The target was a DUF1858 domain-containing protein from Thermococcus onnurineus: MEVKECDDNLDEIIEDTNVAKLLRAYPQSLEILVKYGFSPLQNPAMRKTLARTVTLRQAKKLLGMSDEKFEKMMEELKKLEKRD

The starting binder was an antibody Fv: VH: QVQLVQSGAEVKKPGASVKVSCKASGYTFTNSLTHWVRQAPGQGLEWMGTIFEQFNYQNYAQKFQGRVSMTRDTSTSTVYMELSSLRYEDTAVYYCARVEYTTVYIDGEQRLDLTSYWGQGTLVTVSS VL: QSVLTQPASVSGSPGQSITISCTGTSSDIDDDDDVSWYQQHPGKAPKLMIYENSNRPSGVSSRFSGSKSGNTASLTISGLQAEDEADYYCFSYYDANNYVFGGGTKLTVL

Modelled complex:
Amino acid sequence: MEVKECDDNLDEIIEDTNVAKLLRAYPQSLEILVKYGFSPLQNPAMRKTLARTVTLRQAKKLLGMSDEKFEKMMEELKKLEKRD
Amino acid sequence: QVQLVQSGAEVKKPGASVKVSCKASGYTFTNSLTHWVRQAPGQGLEWMGTIFEQFNYQNYAQKFQGRVSMTRDTSTSTVYMELSSLRYEDTAVYYCARVEYTTVYIDGEQRLDLTSYWGQGTLVTVSS
Amino acid sequence: QSVLTQPASVSGSPGQSITISCTGTSSDIDDDDDVSWYQQHPGKAPKLMIYENSNRPSGVSSRFSGSKSGNTASLTISGLQAEDEADYYCFSYYDANNYVFGGGTKLTVL
């Protein structure tokens, strides 16, 4: 059994997870977020600013994302929790 | 150089609204954000909210949720802050503060440099 | 509620060094949170002195330095000068999705 040290500020990926903290704890999340329409995150300046101000729930609203699309994005993101 | 020029001082009665403008010269809204910050007489700085002008996205401090609105006009490089249902406690100087990131190269490495610009402040007095 | 705590005042003599602290709870300031420091002279708009914990914008004297350890950010001013007498505010990301200023510290140069 191997225990990977996680960021103290990110126990699990939920709707209220802050996007900047998500990107730090799980760098692979960037690809997923961009895939689902969060293309501003391709810009490093936005990862330092905009991402610090939004949760996943707020990102859904900003992007006009349907409930179905958001649930699919969350499913992909949650897969990262156990991959290490 | 970027200058932020704010609208002039205002006197308002309790229950009214005020809209403060902040015009940026020499820039378009890219890789930047604007904070609105107020300071009551003799008090510290208070963050009210942030607007990301390029995306028309706002994040308001919880205290002001429901009373504050931040907007922008990209054609004039102007941001606005409107505060409604004014109270005596809203008497303050209101600042816009633009934060801008630029890319610089040092020893062949890409880094993000930060510049901050502040408007001159707008005194809003709430008085009967 | 979590807030950024600064001493109300600090003082020093010309030529000395002083340090102003900014302490949050473990949920407010950690290794990943970036702290900025602002200087404000009476009747003037604030001026950015430090960003991202320790970086100085162009035009800010090297006498100003910043650091962060654990839940505490620090602004150090070396070689104190009369012009350094001002209010100083830390500013950071606070609880979920909010920015917050510390309460401010009045620096007096004797």

The site was mostly helical, combining a largely nonpolar patch (P40, P44, A45, M46, T49, L50, T53, V54, L62) with the basic residues K21, R24, K48 and R52. The heavy chain covered the patch, while light-chain carboxylates met the positive charges. Binder residues carry the prefix H: or L:, target residues have none, and numbering is sequential along each chain. All structures and binding effects here were computed, and none was measured experimentally.

## Variant 1

H:F55Y raised predicted affinity sharply and became the parent sequence. Both rings lay against P40, M46 and L50, and the added hydroxyl had no evident partner. Nearby, H:Y57 gained a further hydrogen bond to T53, so the benefit may have been indirect.

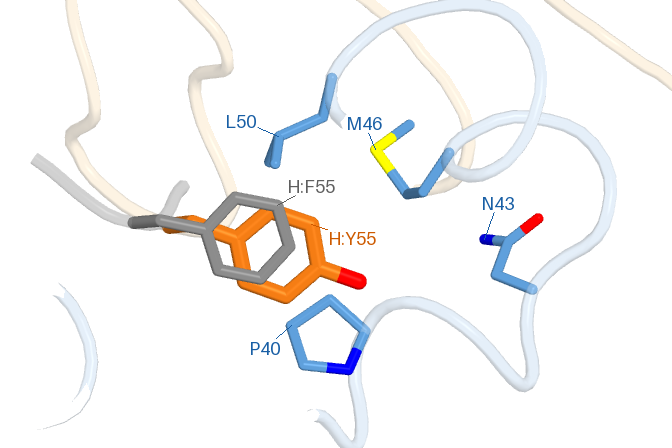
H:F55Y is shown with the old side chain gray, the new one orange, and target residues P40, N43, M46 and L50 blue. In every panel, a dashed line is a polar contact in that particular model; a bond that most other predictions lack is treated as absent in the text.

## Variant 2

With H:Y57S/L:D32N/L:Y93M/L:Y99S, computed binding went down steeply. H:S57 lost the tyrosine's hydrogen bonds to T53 and most of its nonpolar contact, neutral L:N32 gave up the R24 salt bridge, and L:M93 lost the hydrogen bond to the R52 backbone. The binder also shifted, and no single loss could be blamed.

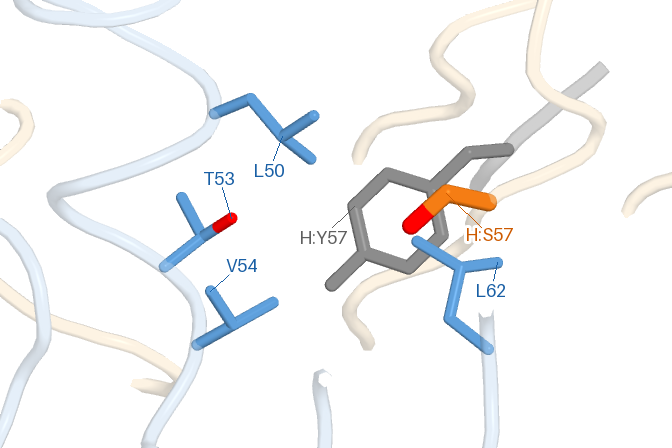
H:Y57S is shown with target L50, T53, V54 and L62.

## Variant 3

H:Y101S/H:L112Y was predicted to be damaging. H:S101 traded the ring's contact with A45 and T49 for a hydrogen bond to N43, while H:Y112 kept P44 but lost A45 and K48 in a shifted pose. The new polar bond probably could not repay the lost packing.

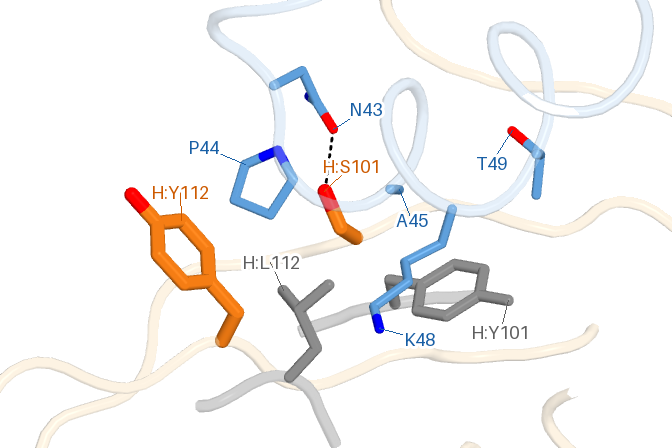
H:Y101S/H:L112Y is shown with target N43, P44, A45, K48 and T49.

## Variant 4

H:Y57F/H:Y101L/L:D30A/L:D32E lowered predicted affinity. Lacking a hydroxyl, H:F57 still met L50, V54 and L62 but no longer bonded to T53, and H:L101 lost A45. Salt bridges to K21, R24 and K48 also disappeared, plausibly adding to the cost.

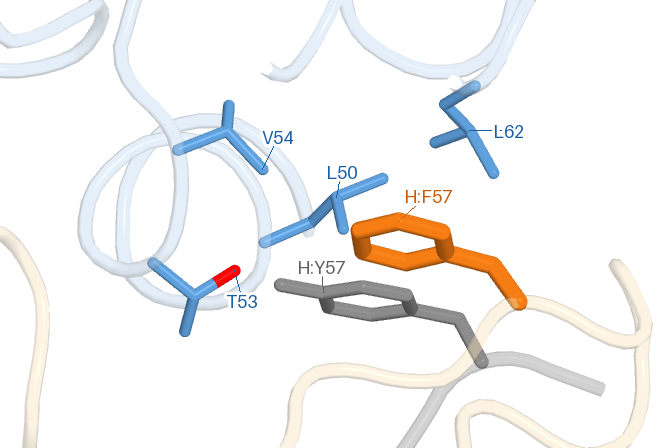
H:Y57F is shown with target L50, T53, V54 and L62.

## Variant 5

The H:Y57V/L:Y93H variant was expected to be a weaker binder. Of the tyrosine's partners, the short H:V57 retained only L50. L:H93 stayed against R52 without bonding to its backbone, so both mutations gave up contacts and brought no new ones.

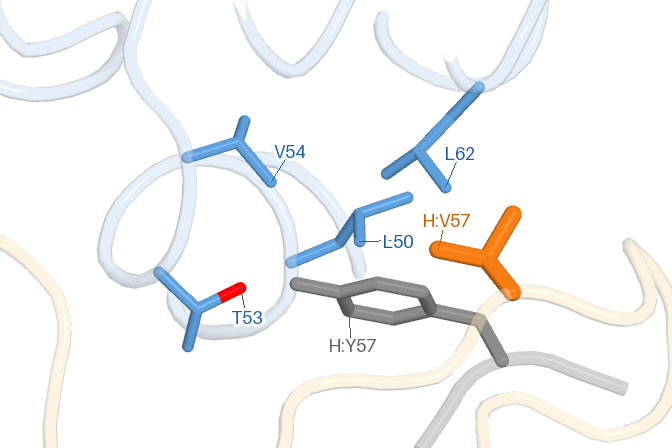
H:Y57V is shown with target L50, T53, V54 and L62.

## Variant 6

After H:S32G/H:L112F, predicted affinity decreased. H:G32 grazed M46 just as serine had, whereas H:F112 kept P44 and A45 but lost K48. Tyrosine there had lost K48 too, hinting that leucine fitted better than a flat ring, although neither mutation was tested alone.

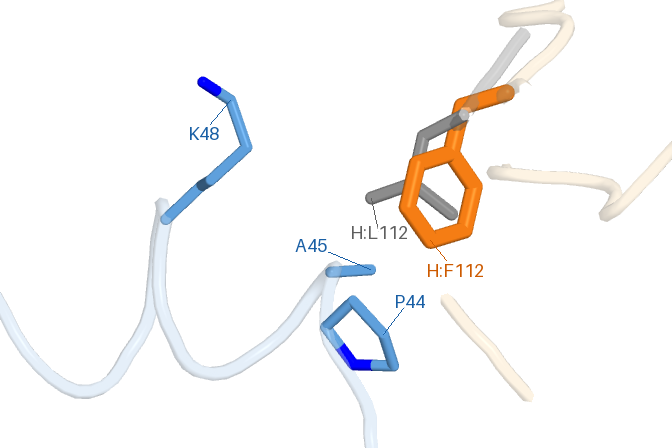
H:L112F is shown with target P44, A45 and K48.

## Variant 7

H:Q58P made computed binding go down. Neither residue held a steady contact with the target, yet the binder moved: H:Y55 left P40 and M46 for L62, and H:N31 lost its hydrogen bond to N43. Proline may have distorted the CDR-H2 backbone.

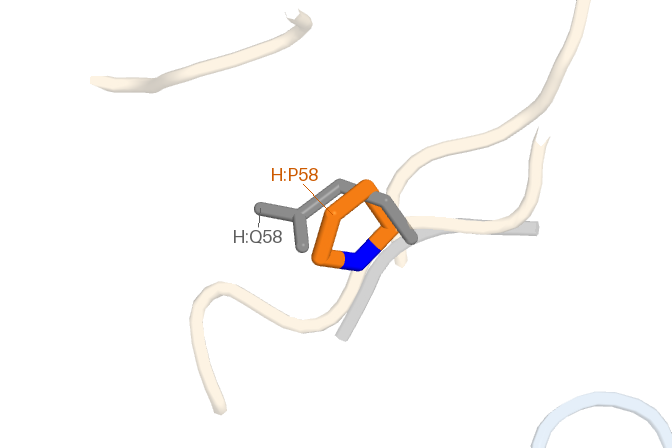
H:Q58P is shown with the old binder laid onto the new pose and no target residue close enough to draw.

## Variant 8

H:Y57I/H:T115G/L:Y93W/L:Y94L was predicted to be advantageous and joined H:F55Y in the parent sequence. In a shifted pose, the broad ring of L:W93 reached N18, A20 and K21 as well as R52, and L:L94 made a backbone hydrogen bond with K21. These gains may have outweighed the T53 hydrogen bonds lost with H:I57, though the mutations were not separated. H:G115 made no steady contact, and H:Y55 now lay against L50 and L62.

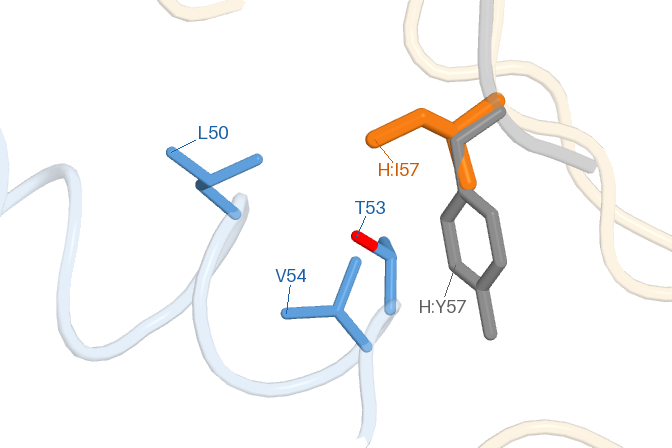
H:Y57I is shown with target L50, T53 and V54, the old binder laid onto the new pose.

## Variant 9

H:L33N was predicted to be tolerated, with about the same binding, and was not kept. Leucine had only brushed T53, and asparagine similarly skimmed T49 and T53, suggesting that this position contributed little in the new pose.

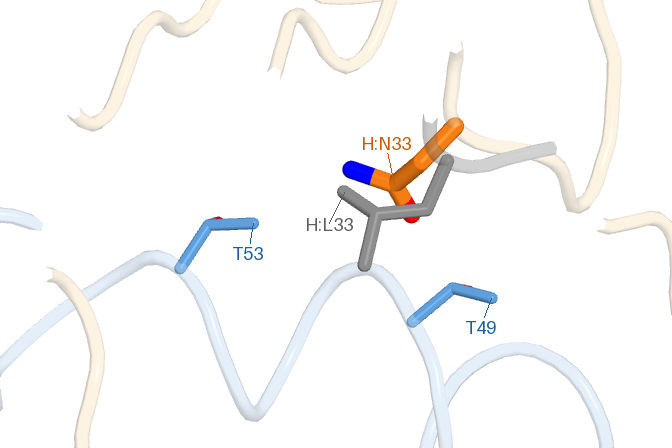
H:L33N is shown with target T49 and T53.

## Variant 10

With H:I57L/L:Y99F, predicted affinity fell. H:L57 settled against V54, L:F99 lost a faint contact with R52, and L:E52 gained a salt bridge to K48. These contacts did not explain the decline.

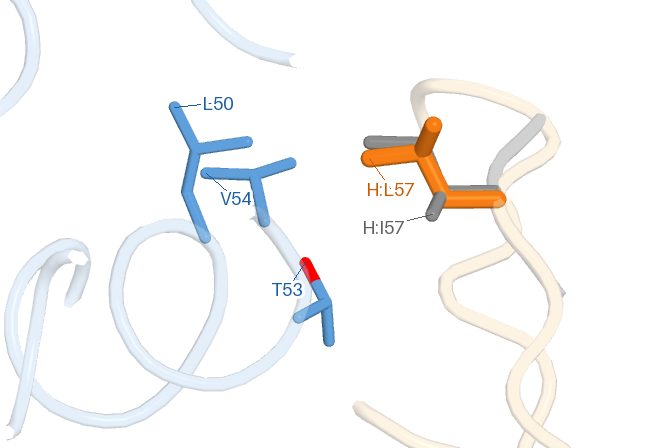
H:I57L is shown with target L50, T53 and V54.

## Variant 11

H:N59L/L:D31V was expected to give a weaker binder. H:L59 touched T53 but could not replace the amide's hydrogen bond to its backbone, and L:V31 lost a backbone hydrogen bond with R24. The binder shifted, so these polar links may have helped position it.

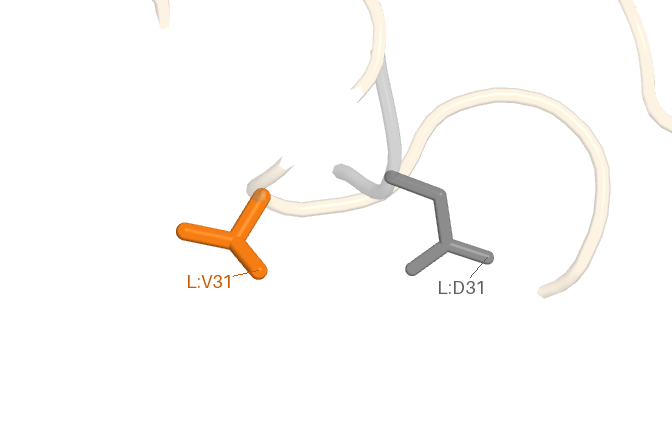
L:D31V is shown with the old binder laid onto the new pose and no target residue close enough to draw.

## Variant 12

H:N31D/H:L33F/H:I57N/L:A96L was predicted to be severely damaging. H:F33, H:N57 and L:L96 all found new contacts, but the pose changed. H:D31 loosened from A45 and M46, H:Y101 left K48, and the hydrogen bonds from H:N59 to T53 and L:D31 to R24 broke again. The gains apparently could not offset this disruption.

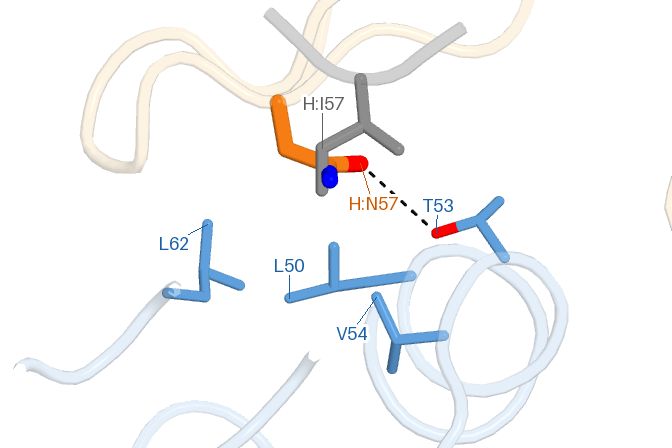
H:I57N is shown with target L50, T53, V54 and L62.

## Variant 13

H:T103L/L:D34Q left predicted affinity about level, and the parent sequence stood. H:L103 had no steady target contact, while L:Q34 lost the salt bridge to R52. Either that bridge was dispensable or something compensated, perhaps the renewed contact of H:Y55 with M46.

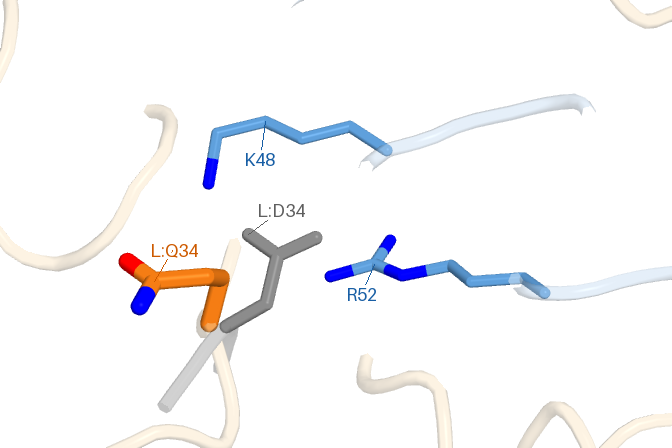
L:D34Q is shown with target K48 and R52.

## Variant 14

For H:L33F/L:D30A/L:D34F/L:E52L, predicted affinity fell drastically. The complex could not be modelled reliably, leaving the new contacts unknown. In the parent, L:D34 had paired with R52 and L:E52 lay near K48, so replacing several acids with nonpolar groups may have spoiled the charge match.

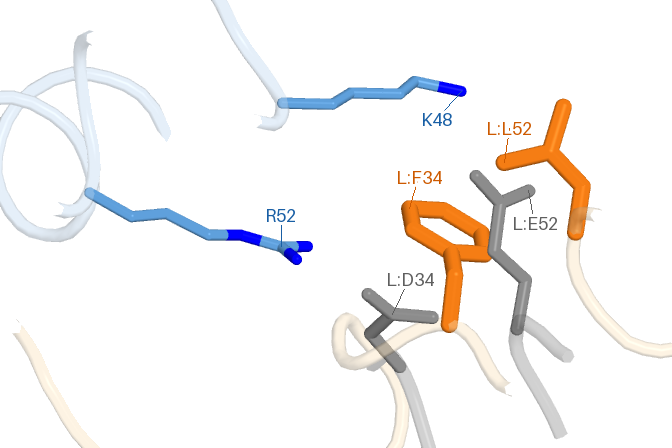
L:D34F/L:E52L is shown with target K48 and R52.

## Variant 15

With H:N31G/L:D32K, computed binding went up, and both mutations entered the parent sequence. H:G31 only skimmed M46 and T49, where asparagine had rested on A45 and M46. L:K32 lay against R24 despite their like charges. Elsewhere, L:E52 gained a salt bridge to K48 and L:A96 met T53, while L:D31 lost its bond with R24. The contacts offered no clear cause, and neither mutation could be credited alone.

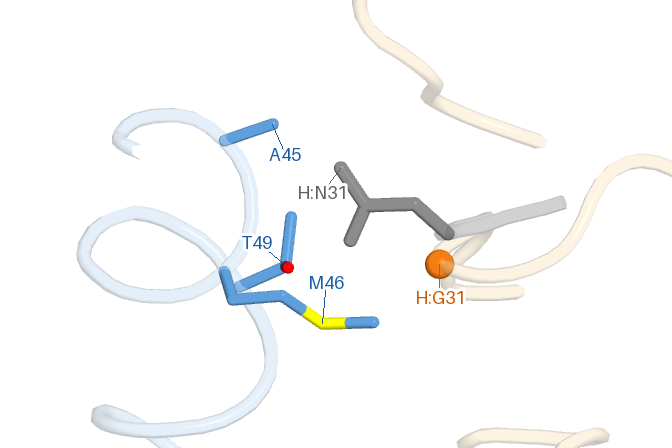
H:N31G is shown with target A45, M46 and T49.

## Variant 16

The reversion H:Y55F left computed binding essentially unchanged and was not adopted. Either ring covered L50 and L62, although H:F52 lost contact with T53. The hydroxyl's earlier advantage seemed to depend on the original pose or surrounding sequence.

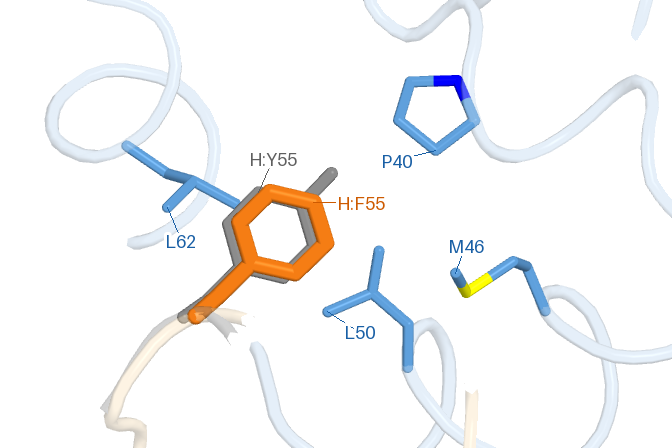
H:Y55F is shown with target P40, M46, L50 and L62.

## The resulting design

The best design carried H:N31G/H:F55Y/H:Y57I/H:T115G/L:D32K/L:Y93W/L:Y94L. Its interface was modelled with confidence, and it was expected to be a much stronger binder than the starting antibody.

Its sequence was: VH: QVQLVQSGAEVKKPGASVKVSCKASGYTFTGSLTHWVRQAPGQGLEWMGTIFEQYNIQNYAQKFQGRVSMTRDTSTSTVYMELSSLRYEDTAVYYCARVEYTTVYIDGEQRLDLGSYWGQGTLVTVSS VL: QSVLTQPASVSGSPGQSITISCTGTSSDIDDKDDVSWYQQHPGKAPKLMIYENSNRPSGVSSRFSGSKSGNTASLTISGLQAEDEADYYCFSWLDANNYVFGGGTKLTVL

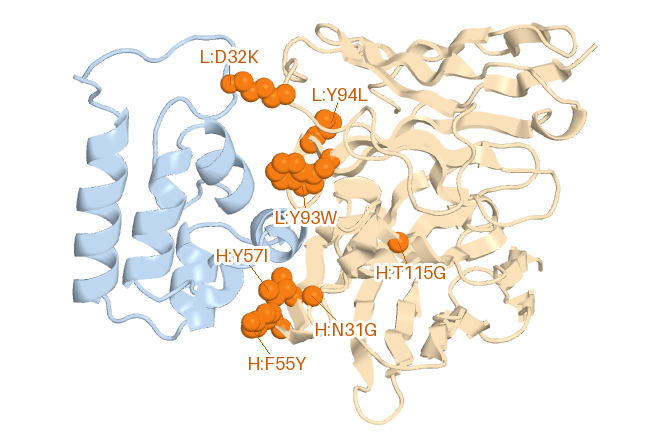
The whole final complex is shown with the target pale blue, the binder pale orange and the side chains that differ from the start as orange spheres.

## What the predictions favored

Over the nonpolar patch, the predictions favored a binder with rings at H:F52, H:Y55 and H:Y101, aliphatic side chains at H:I57 and H:L112, and an amide at H:N59 bonded to the T53 backbone. Context mattered: phenylalanine matched H:Y55 only in the later design, and H:I57 was favored only in the combination that placed L:W93 across N18, A20, K21 and R52 and gave L:L94 its backbone bond with K21.

Opposite the basic residues, the favored light chain stayed acidic, with L:D30 and L:D33 paired to R24, L:D34 to R52 and L:E52 to K48, although not every acid was needed. The predictions argued against removing several acids together, replacing H:Q58 with proline, and combinations that shrank H:Y101, put a ring in place of H:L112 or broke the H:N59 hydrogen bond.